The target was dihydroorotase from Gemmatimonadota, possibly a single domain of it.

Target sequence: MTTTVRVFVNGRGLDAPAGGTALDAVSVHSSADAAAVHEGRLLVTDSRGLPVPADTPLFNGALFRLIPNRERDAADPATQFDS

Starting antibody Fv, numbered sequentially along each chain: VH: QVQLVQSGAEVKKPGSSVKVSCKASGGTFSYYYVGWVRQAPGQGLEWVGSVSQFLGKANYARKFQGRVTITADKSSNIAYMELTSLRFEDTAVYYCARFVSYSKAFLSEERRDQIGVWGQGTTVTVSS VL: QSALTQPPSASGSPGQSVTISCTGTYNNIGNRKYVSWYQQHAGKVPKLMIFEDSERPSGVPDRFSGSKSGNTASLTVSGLQAEDEADYYCSSRASDRISRVFGGGTKLTVL

Modelled complex:
């Protein structure tokens, strides 16, 4: 059993946890980008540019790119605990 | 299949603290926010705050900022809400719930029945 | 006061349709903020009926439908049944895409 798999995020190779997901790979790539994916501001796409769920299982050689979530734009002024 | 099981009812004095637990059974908090919502007797639903186990980051409603701490323990699959400096108006049922910010980014269509899982609620009574 | 305005009550006879409104602002509904709807029977936990404006979780009958136009979200209950008598809450998320805000609730009575 290996503890890591080799994957690519935005063209950069990295080692992510075996049994992890696309979100875990994005977290290794950039904690800020992982937060954006988790919050729905970025989407994860596969090697063909098609969106995939952030919980997509990893495998060696998996390729991901991050794109803005244009359907749910975060254009509102930054506010916390808006009601 | 997934259940959120909360700790039992609490009776507390004004000025004290309460810590409510929420354990996922038959599932996990991974990829979910754990939100806390309360309901005072005869009143509506009120957002308290949430935590992301993945990010180790919590957010609190302005009303509770400074009095509430919401945490999640990844290894035990338990989330906690602690409310301090209790007042009589904090008497309420406190619910935990799992949610995602954008299901199309996180869930395949077949996993959509895993949305909307709530705990059974924990009654907190603040009485002298 | 709640940032989302719902009528305090609504009613209909069995078999009829009832629509419950939830009015907010551009910043909490109209600017692509997802709306959810919850049903709560007396003494019970809230149950998610609609999420992401119009999606139904598995097990929710298709007579419950959600829609949104401008700053107003709507829950429509068609083919009204006695068990639909409950409190209904709308909810939206804040600009941080995480925090929630709830409407004040609507008591639906089946006549």
């Amino acid at each position: 059993m290996t503890t890591t798999v080799r994957v690519f995020v935005n063209g950069r190779g990295l080692d992510a946890p075996a049994g992890g997901t696309a979100l875990d790979a994005v977290s290794v790539h950039s904690s800020a980008d992982a937060a954006a994916v988790h919050e729905g501001r970025l989407l994860v796409t596969d090697s063909r540019g098609l969106p995939v769920p952030a919980d997509t299982p990893l495998f060696n050689g998996a390729l991901f790119r991050l794109i803005p979530n244009r359907e749910r734009d975060a254009a509102d002024p930054a506010t916390q605990f808006d009601s | 299949q997934v259940q959120l099981v909360q700790s039992g009812a609490e009776v507390k004095k004004p000025g004290s603290s309460v810590k409510v637990s929420c354990k996922a059974s038959g599932g996990t908090f991974s990829y979910y926010y754990v939100g806390w919502v309360r309901q005072a007797p005869g009143q509506g639903l009120e957002w308290v705050g949430s935590v992301s186990q993945f990010l180790g980051k919590a957010n609190y409603a302005r009303k509770f900022q400074g009095r509430v701490t919401i945490t999640a323990d990844k290894s035990s699959n338990i989330a906690y809400m602690e409310l301090t400096s209790l007042r009589f108006e904090d008497t309420a049922v406190y619910y935990c719930a799992r949610f995602v910010s954008y299901s199309k980014a996180f869930l395949s269509e077949e996993r959509r029945d895993q949305i909307g899982v709530w705990g059974q609620g924990t009654t907190v009574t603040v009485s002298s | 006061q709640s940032a989302l305005t719902q009528p305090p009550s609504a009613s209909g006879s069995p078999g009829q349709s009832v629509t419950i409104s939830c009015t907010g602002t551009y910043n909490n509904i109209g600017n692509r903020k997802y709306v959810s709807w919850y049903q709560q029977h007396a003494g019970k936990v809230p149950k998610l009926m609609i999420f992401e404006d119009s999606e139904r979780p598995s097990g929710v009958p298709d007579r419950f439908s959600g829609s949104k136009s401008g700053n107003t979200a709507s829950l429509t209950v068609s083919g009204l049944q006695a068990e639909d008598e409950a409190d209904y809450y709308c909810s939206s998320r804040a600009s941080d895409r995480i925090s929630r805000v709830f409407g004040g609730g609507t008591k639906l009575t089946v006549l």

All structures and binding outcomes described here came from computational prediction, and none was measured.

Trial 1 applied VH S52->I / VH S101->L / VL D53->S to the starting design. VH S52 in CDR-H2 had hydrogen-bonded to target H38, VH S101 in CDR-H3 had bonded to the backbone of target H38 and E39, and VL D53 had no lasting contact. Predicted binding was much weaker, and the variant could not be placed reliably. Replacing two small hydroxyl groups with bulky hydrocarbons probably removed hydrogen bonds and crowded the site.

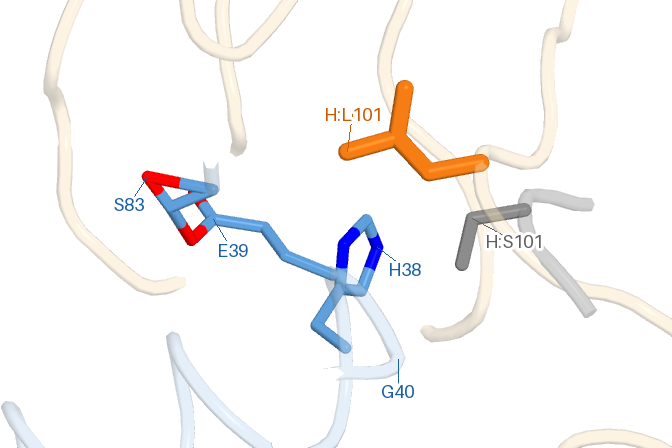
VH S101->L is shown near target H38, E39 and G40, with the old side chain gray, the new one orange and target residues blue. Dashes in these pictures mark polar contacts in a single prediction; a bond that most other predictions lack is treated as absent in the text.

Trial 2 tested VH S30->R / VL K33->H, both in CDR1 loops. VH S30 had no regular partner, while VL K33 formed a salt bridge with target D76. Predicted binding was improved, and this variant became the parent sequence. VH R30 formed a salt bridge with target D24, whereas VL H33 only grazed D76, and VH S52 and S101 lost their bonds to target H38. The new charge pair plausibly outweighed these losses, although neither swap was tested alone.

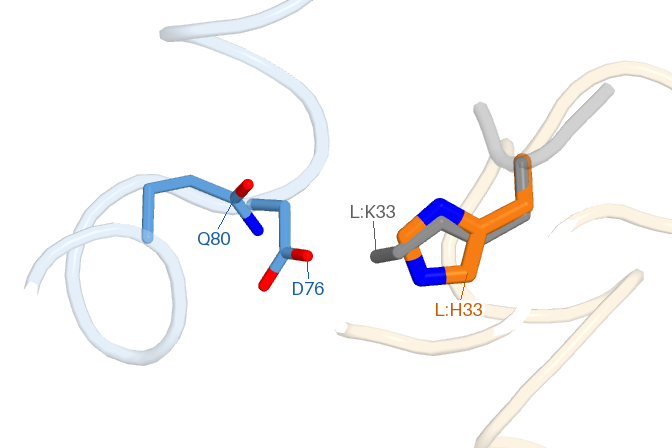
VL K33->H is shown with target D76 and Q80.

Trial 3 introduced VH R30->E / VH Y33->Q in CDR-H1, where R30 paired with target D24 and Y33 packed against and hydrogen-bonded to target H38. The pair was predicted to be strongly deleterious. No dependable complex emerged. Glutamate would be expected to repel D24, and glutamine offered no ring to rest against the histidine.

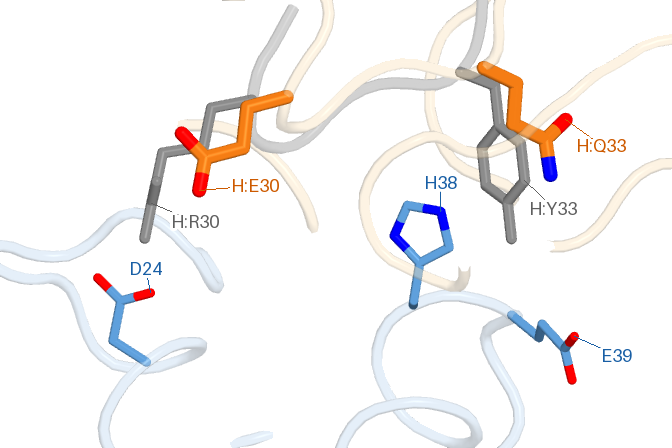
VH R30->E / VH Y33->Q are shown with target D24, H38 and E39.

In trial 4 the swaps were VH F54->R / VH F106->I / VH L107->I. VH F54 in CDR-H2 lay against target L23, S27, A34 and H38, while the two CDR-H3 residues just brushed target P53. Predicted binding was reduced. VH R54 bridged to target D24 but kept only L23 of the former contacts, and VH K104 lost its salt bridge to target E71. VH I106 gained packing on target V37 and H38, and several hydrogen bonds formed, but these apparently did not repay the losses.

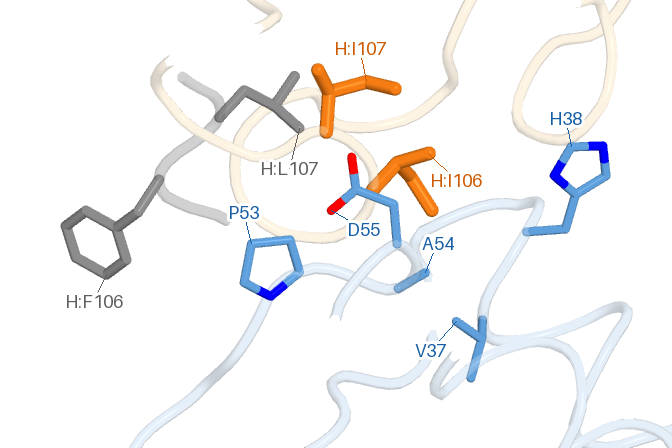
VH F106->I / VH L107->I are shown with target V37, H38, P53, A54 and D55, the old binder overlaid on the new pose.

Trial 5 combined VH Y33->V / VH F106->M, replacing the tyrosine on target H38 and the phenylalanine that skimmed target P53. The variant was inferior by the score. The pose shifted, with VH M106 reaching target L43 and making a backbone hydrogen bond to A54, while VH V33 scarcely met H38 and VH S101 lost its hold on target E39. Valine was probably too short to stand in for the ring.

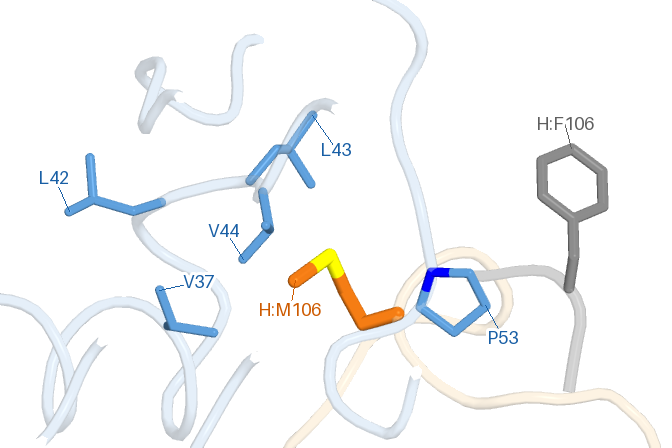
VH F106->M is shown with target V37, L43 and P53, the old binder overlaid on the new pose.

Trial 6 examined VH Y31->F / VH R111->L. VH Y31 in CDR-H1 rested on target L23 and D55, and VH R111 in CDR-H3 formed a salt bridge with D55. Predicted binding was stronger, and both swaps entered the parent sequence. VH F31 added target T21 to its contacts, and VH L111 stayed against D55 without the charge pair. VH S52 regained its bond to target H38, and VH A105 met target P51. Closer nonpolar packing may have been worth more than the salt bridge.

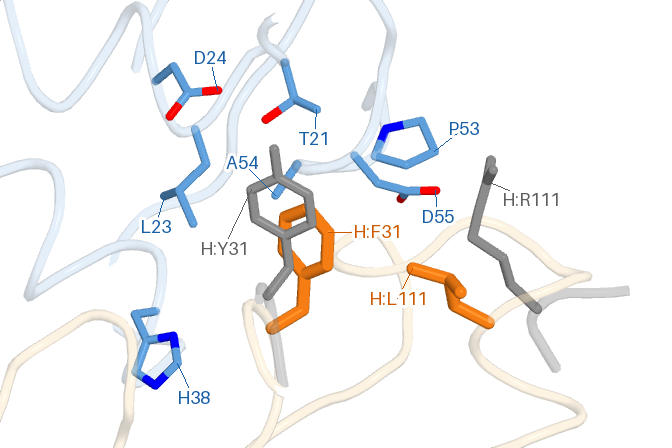
VH Y31->F / VH R111->L are shown with target T21, L23 and D55.

Trial 7 made three CDR-H3 swaps, VH S101->N / VH Y102->F / VH S108->T. VH S101 now only grazed target H38, E39 and G40. VH Y102 lay on target L43 and N69 and bonded to E71, and VH S108 touched target P53 and bonded to D55. Predicted binding was essentially unchanged, so the parent sequence was retained. VH N101 bonded to the E39 backbone, F102 traded its hydrogen bond for packing on E71 and R72, and T108 preserved the bonds to D55. Keeping a ring at VH 102 and a hydroxyl at VH 108 seemed sufficient.

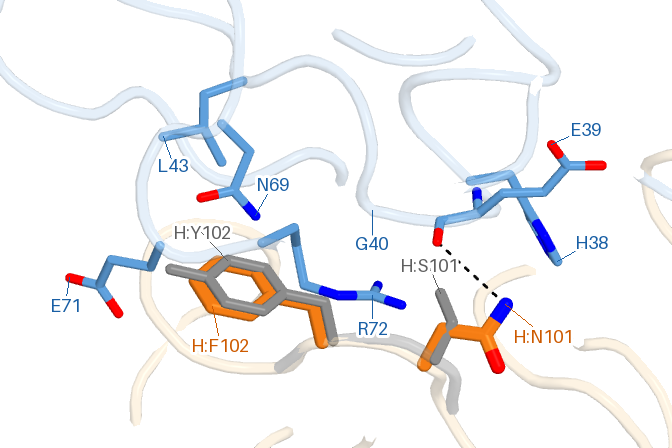
VH Y102->F / VH S101->N are shown with target E39, L43, N69, E71 and R72.

Trial 8 comprised VH Y33->S / VH L107->R / VL R97->Y. The original residues respectively packed against target H38, lightly touched P53 and D55, and leaned from CDR-L3 on Q80. This set was predicted to impair binding severely. No trustworthy pose was obtained. Loss of the VH Y33 ring was a likely contributor, as in trials 3 and 5, but the other swaps could not be excluded.

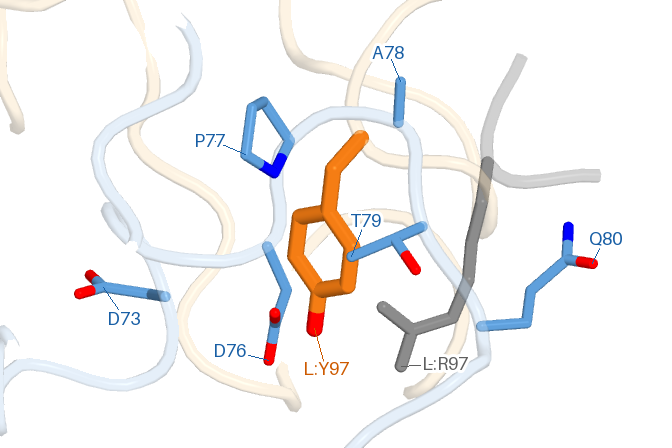
VL R97->Y is shown near target D76 and Q80, the variant overlaid on the earlier design's pose.

Trial 9 paired VH F31->D / VH S101->N, altering the ring on target T21, L23 and D55 and the serine beside target E39. Predicted binding was sharply reduced. VH D31 made only glancing contact with target L23 and H38, VH N101 hardly reached E39, and a new salt bridge from VL R97 to target D76 did not compensate. Since N101 had been tolerated in trial 7, suspicion fell on the aspartate, which put a negative charge by a partly hydrophobic, partly acidic patch.

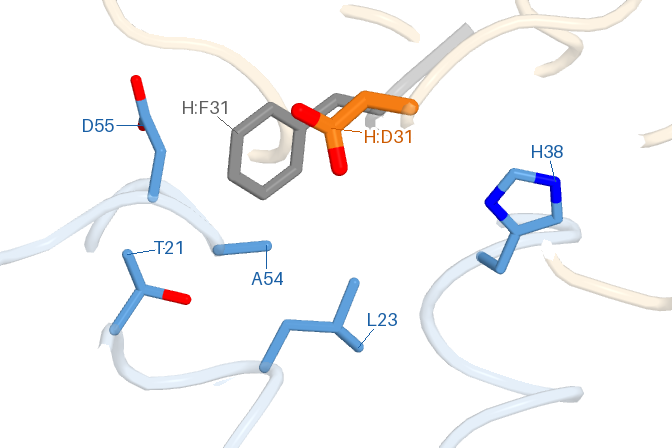
VH F31->D is shown with target T21, L23, H38 and D55.

Trial 10 tested VL R32->F / VL I98->V. VL R32 in CDR-L1 lay against target R72 and D73, and VL I98 in CDR-L3 had no consistent contact. The swaps were predicted to be neutral and were not kept. In a shifted pose, VL F32 met target A75 and VL V98 met target E39, while VH Y102 lost its bond to target E71 and VH S108 left target P53. Gains and losses apparently cancelled.

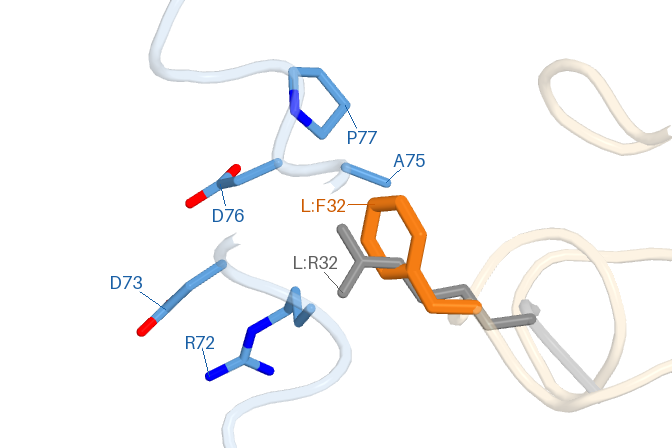
VL R32->F is shown with target R72, D73 and A75.

Trial 11 brought together VH F54->L / VH S101->N. The phenylalanine spanned target L23, S27, A34 and H38, and the serine sat loosely by target E39. Predicted binding was weaker. The binder moved, VH N101 packed against E39, and VH L54 retained only L23. As with arginine in trial 4, the replacement seemed unable to cover the surface that the flat ring had occupied.

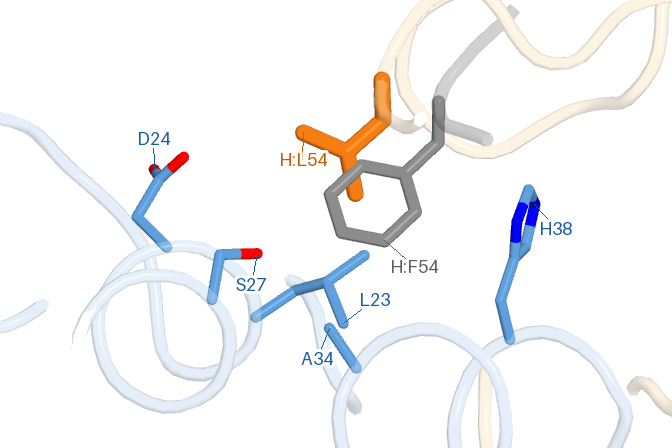
VH F54->L is shown with target L23, S27, A34 and H38.

Trial 12 introduced VH F106->W / VL Y34->T. In the current parent sequence, VH F106 contacted target V37, H38 and A54, with a backbone hydrogen bond to A54, and VL Y34 in CDR-L1 touched target D73. The combination was predicted to be deleterious. VH W106 kept the same contacts, VL T34 bonded to target R72 instead, and VH A105 lost target P51. These modest differences did not clearly explain the result.

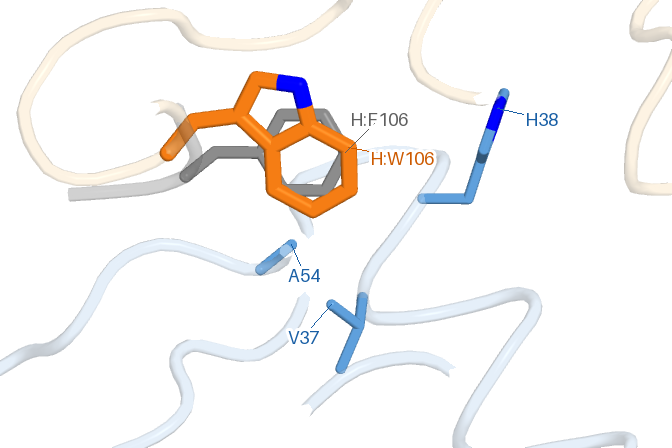
VH F106->W is shown with target V37, H38 and A54.

Trial 13 applied VH F31->K / VH S52->T to the ring covering target T21, L23 and D55 and the serine bonded to target H38. The variant was far inferior by the score. Its position on the target was unresolved. Lysine might have complemented D55 but lacked the ring's packing surface, and threonine's extra methyl may have crowded H38.

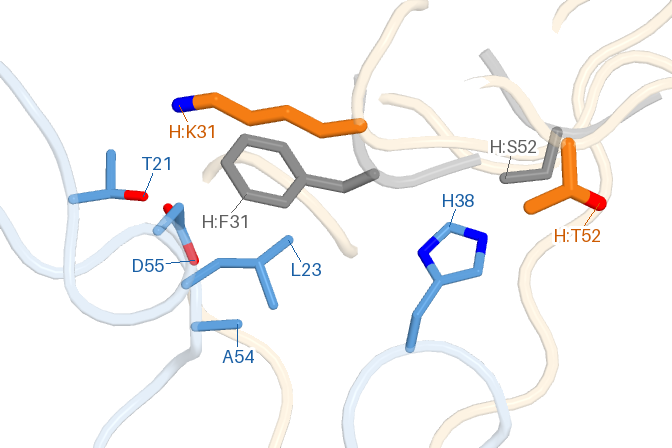
VH F31->K / VH S52->T are shown with target T21, L23, H38 and D55, the variant overlaid on the earlier design's pose.

Trial 14 tested VH S101->I / VH F106->G. The serine lightly touched target H38, E39 and G40, and the phenylalanine lay on V37, H38 and A54. Predicted binding was greatly reduced, with no credible pose. A bulky hydrophobe at VH 101 may have fitted poorly, as in trial 1, but this trial could not separate that from removal of the ring.

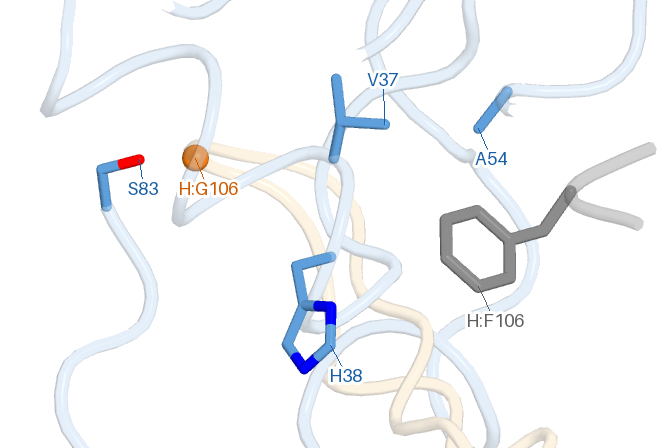
VH F106->G is shown with target V37, H38 and A54, the variant overlaid on the earlier design's pose.

Trial 15 combined VH F106->G / VL S95->R / VL D96->N. VH F106 rested on target V37, H38 and A54, while in CDR-L3, VL S95 had no stable partner and VL D96 skimmed target Q80. The swaps were predicted to improve binding and were carried forward. VH G106 kept the backbone bond to A54, and both new VL residues just reached target D82. The pose shifted, with VH Y33 bonding to target E39 and VH Y102 leaving target L43 and E71 to pack on V37 and bond to H38. Glycine may have made room for that tyrosine, and the more positive CDR-L3 may have suited the acidic target. The result also pointed to VH I101 as the likelier liability in trial 14.

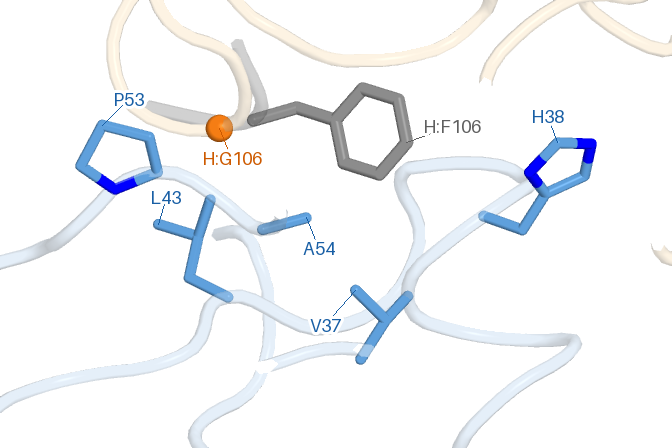
VH F106->G is shown with target V37, H38, L43, P53 and A54.

The trial 15 variant was the best overall, with a confidently modelled interface and much stronger predicted binding than the starting design. It carried VH S30->R / Y31->F / F106->G / R111->L and VL K33->H / S95->R / D96->N.

Final sequence: VH: QVQLVQSGAEVKKPGSSVKVSCKASGGTFRFYYVGWVRQAPGQGLEWVGSVSQFLGKANYARKFQGRVTITADKSSNIAYMELTSLRFEDTAVYYCARFVSYSKAGLSEELRDQIGVWGQGTTVTVSS VL: QSALTQPPSASGSPGQSVTISCTGTYNNIGNRHYVSWYQQHAGKVPKLMIFEDSERPSGVPDRFSGSKSGNTASLTVSGLQAEDEADYYCSSRARNRISRVFGGGTKLTVL

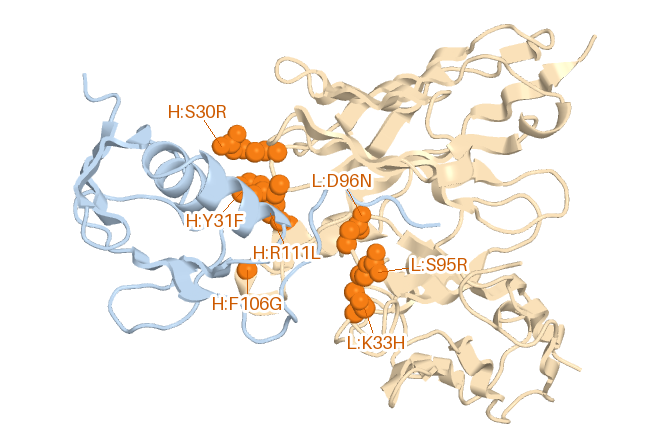
The final complex is shown with the target pale blue, the binder pale orange and side chains that differ from the start as orange spheres.

The predictions favored a VH-led interface centered on target H38, although every swap was tested in combination. They preferred aromatic rings at VH 31 against target T21 and L23, at VH 54 against L23, A34 and H38, and at VH 33 and 102 around H38. Arginine at VH 30 complemented target D24, and small polar residues suited VH 52 by H38, VH 101 by E39 and VH 108 by D55. Leucine served at VH 111, and VH 106 could bond to the target A54 backbone without any side chain. VL contacts appeared more peripheral. The predictions argued against acidic residues at VH 30 or 31, giving up the rings at VH 31, 33 or 54, and adding branched or bulky hydrophobic groups at VH 52 or 101.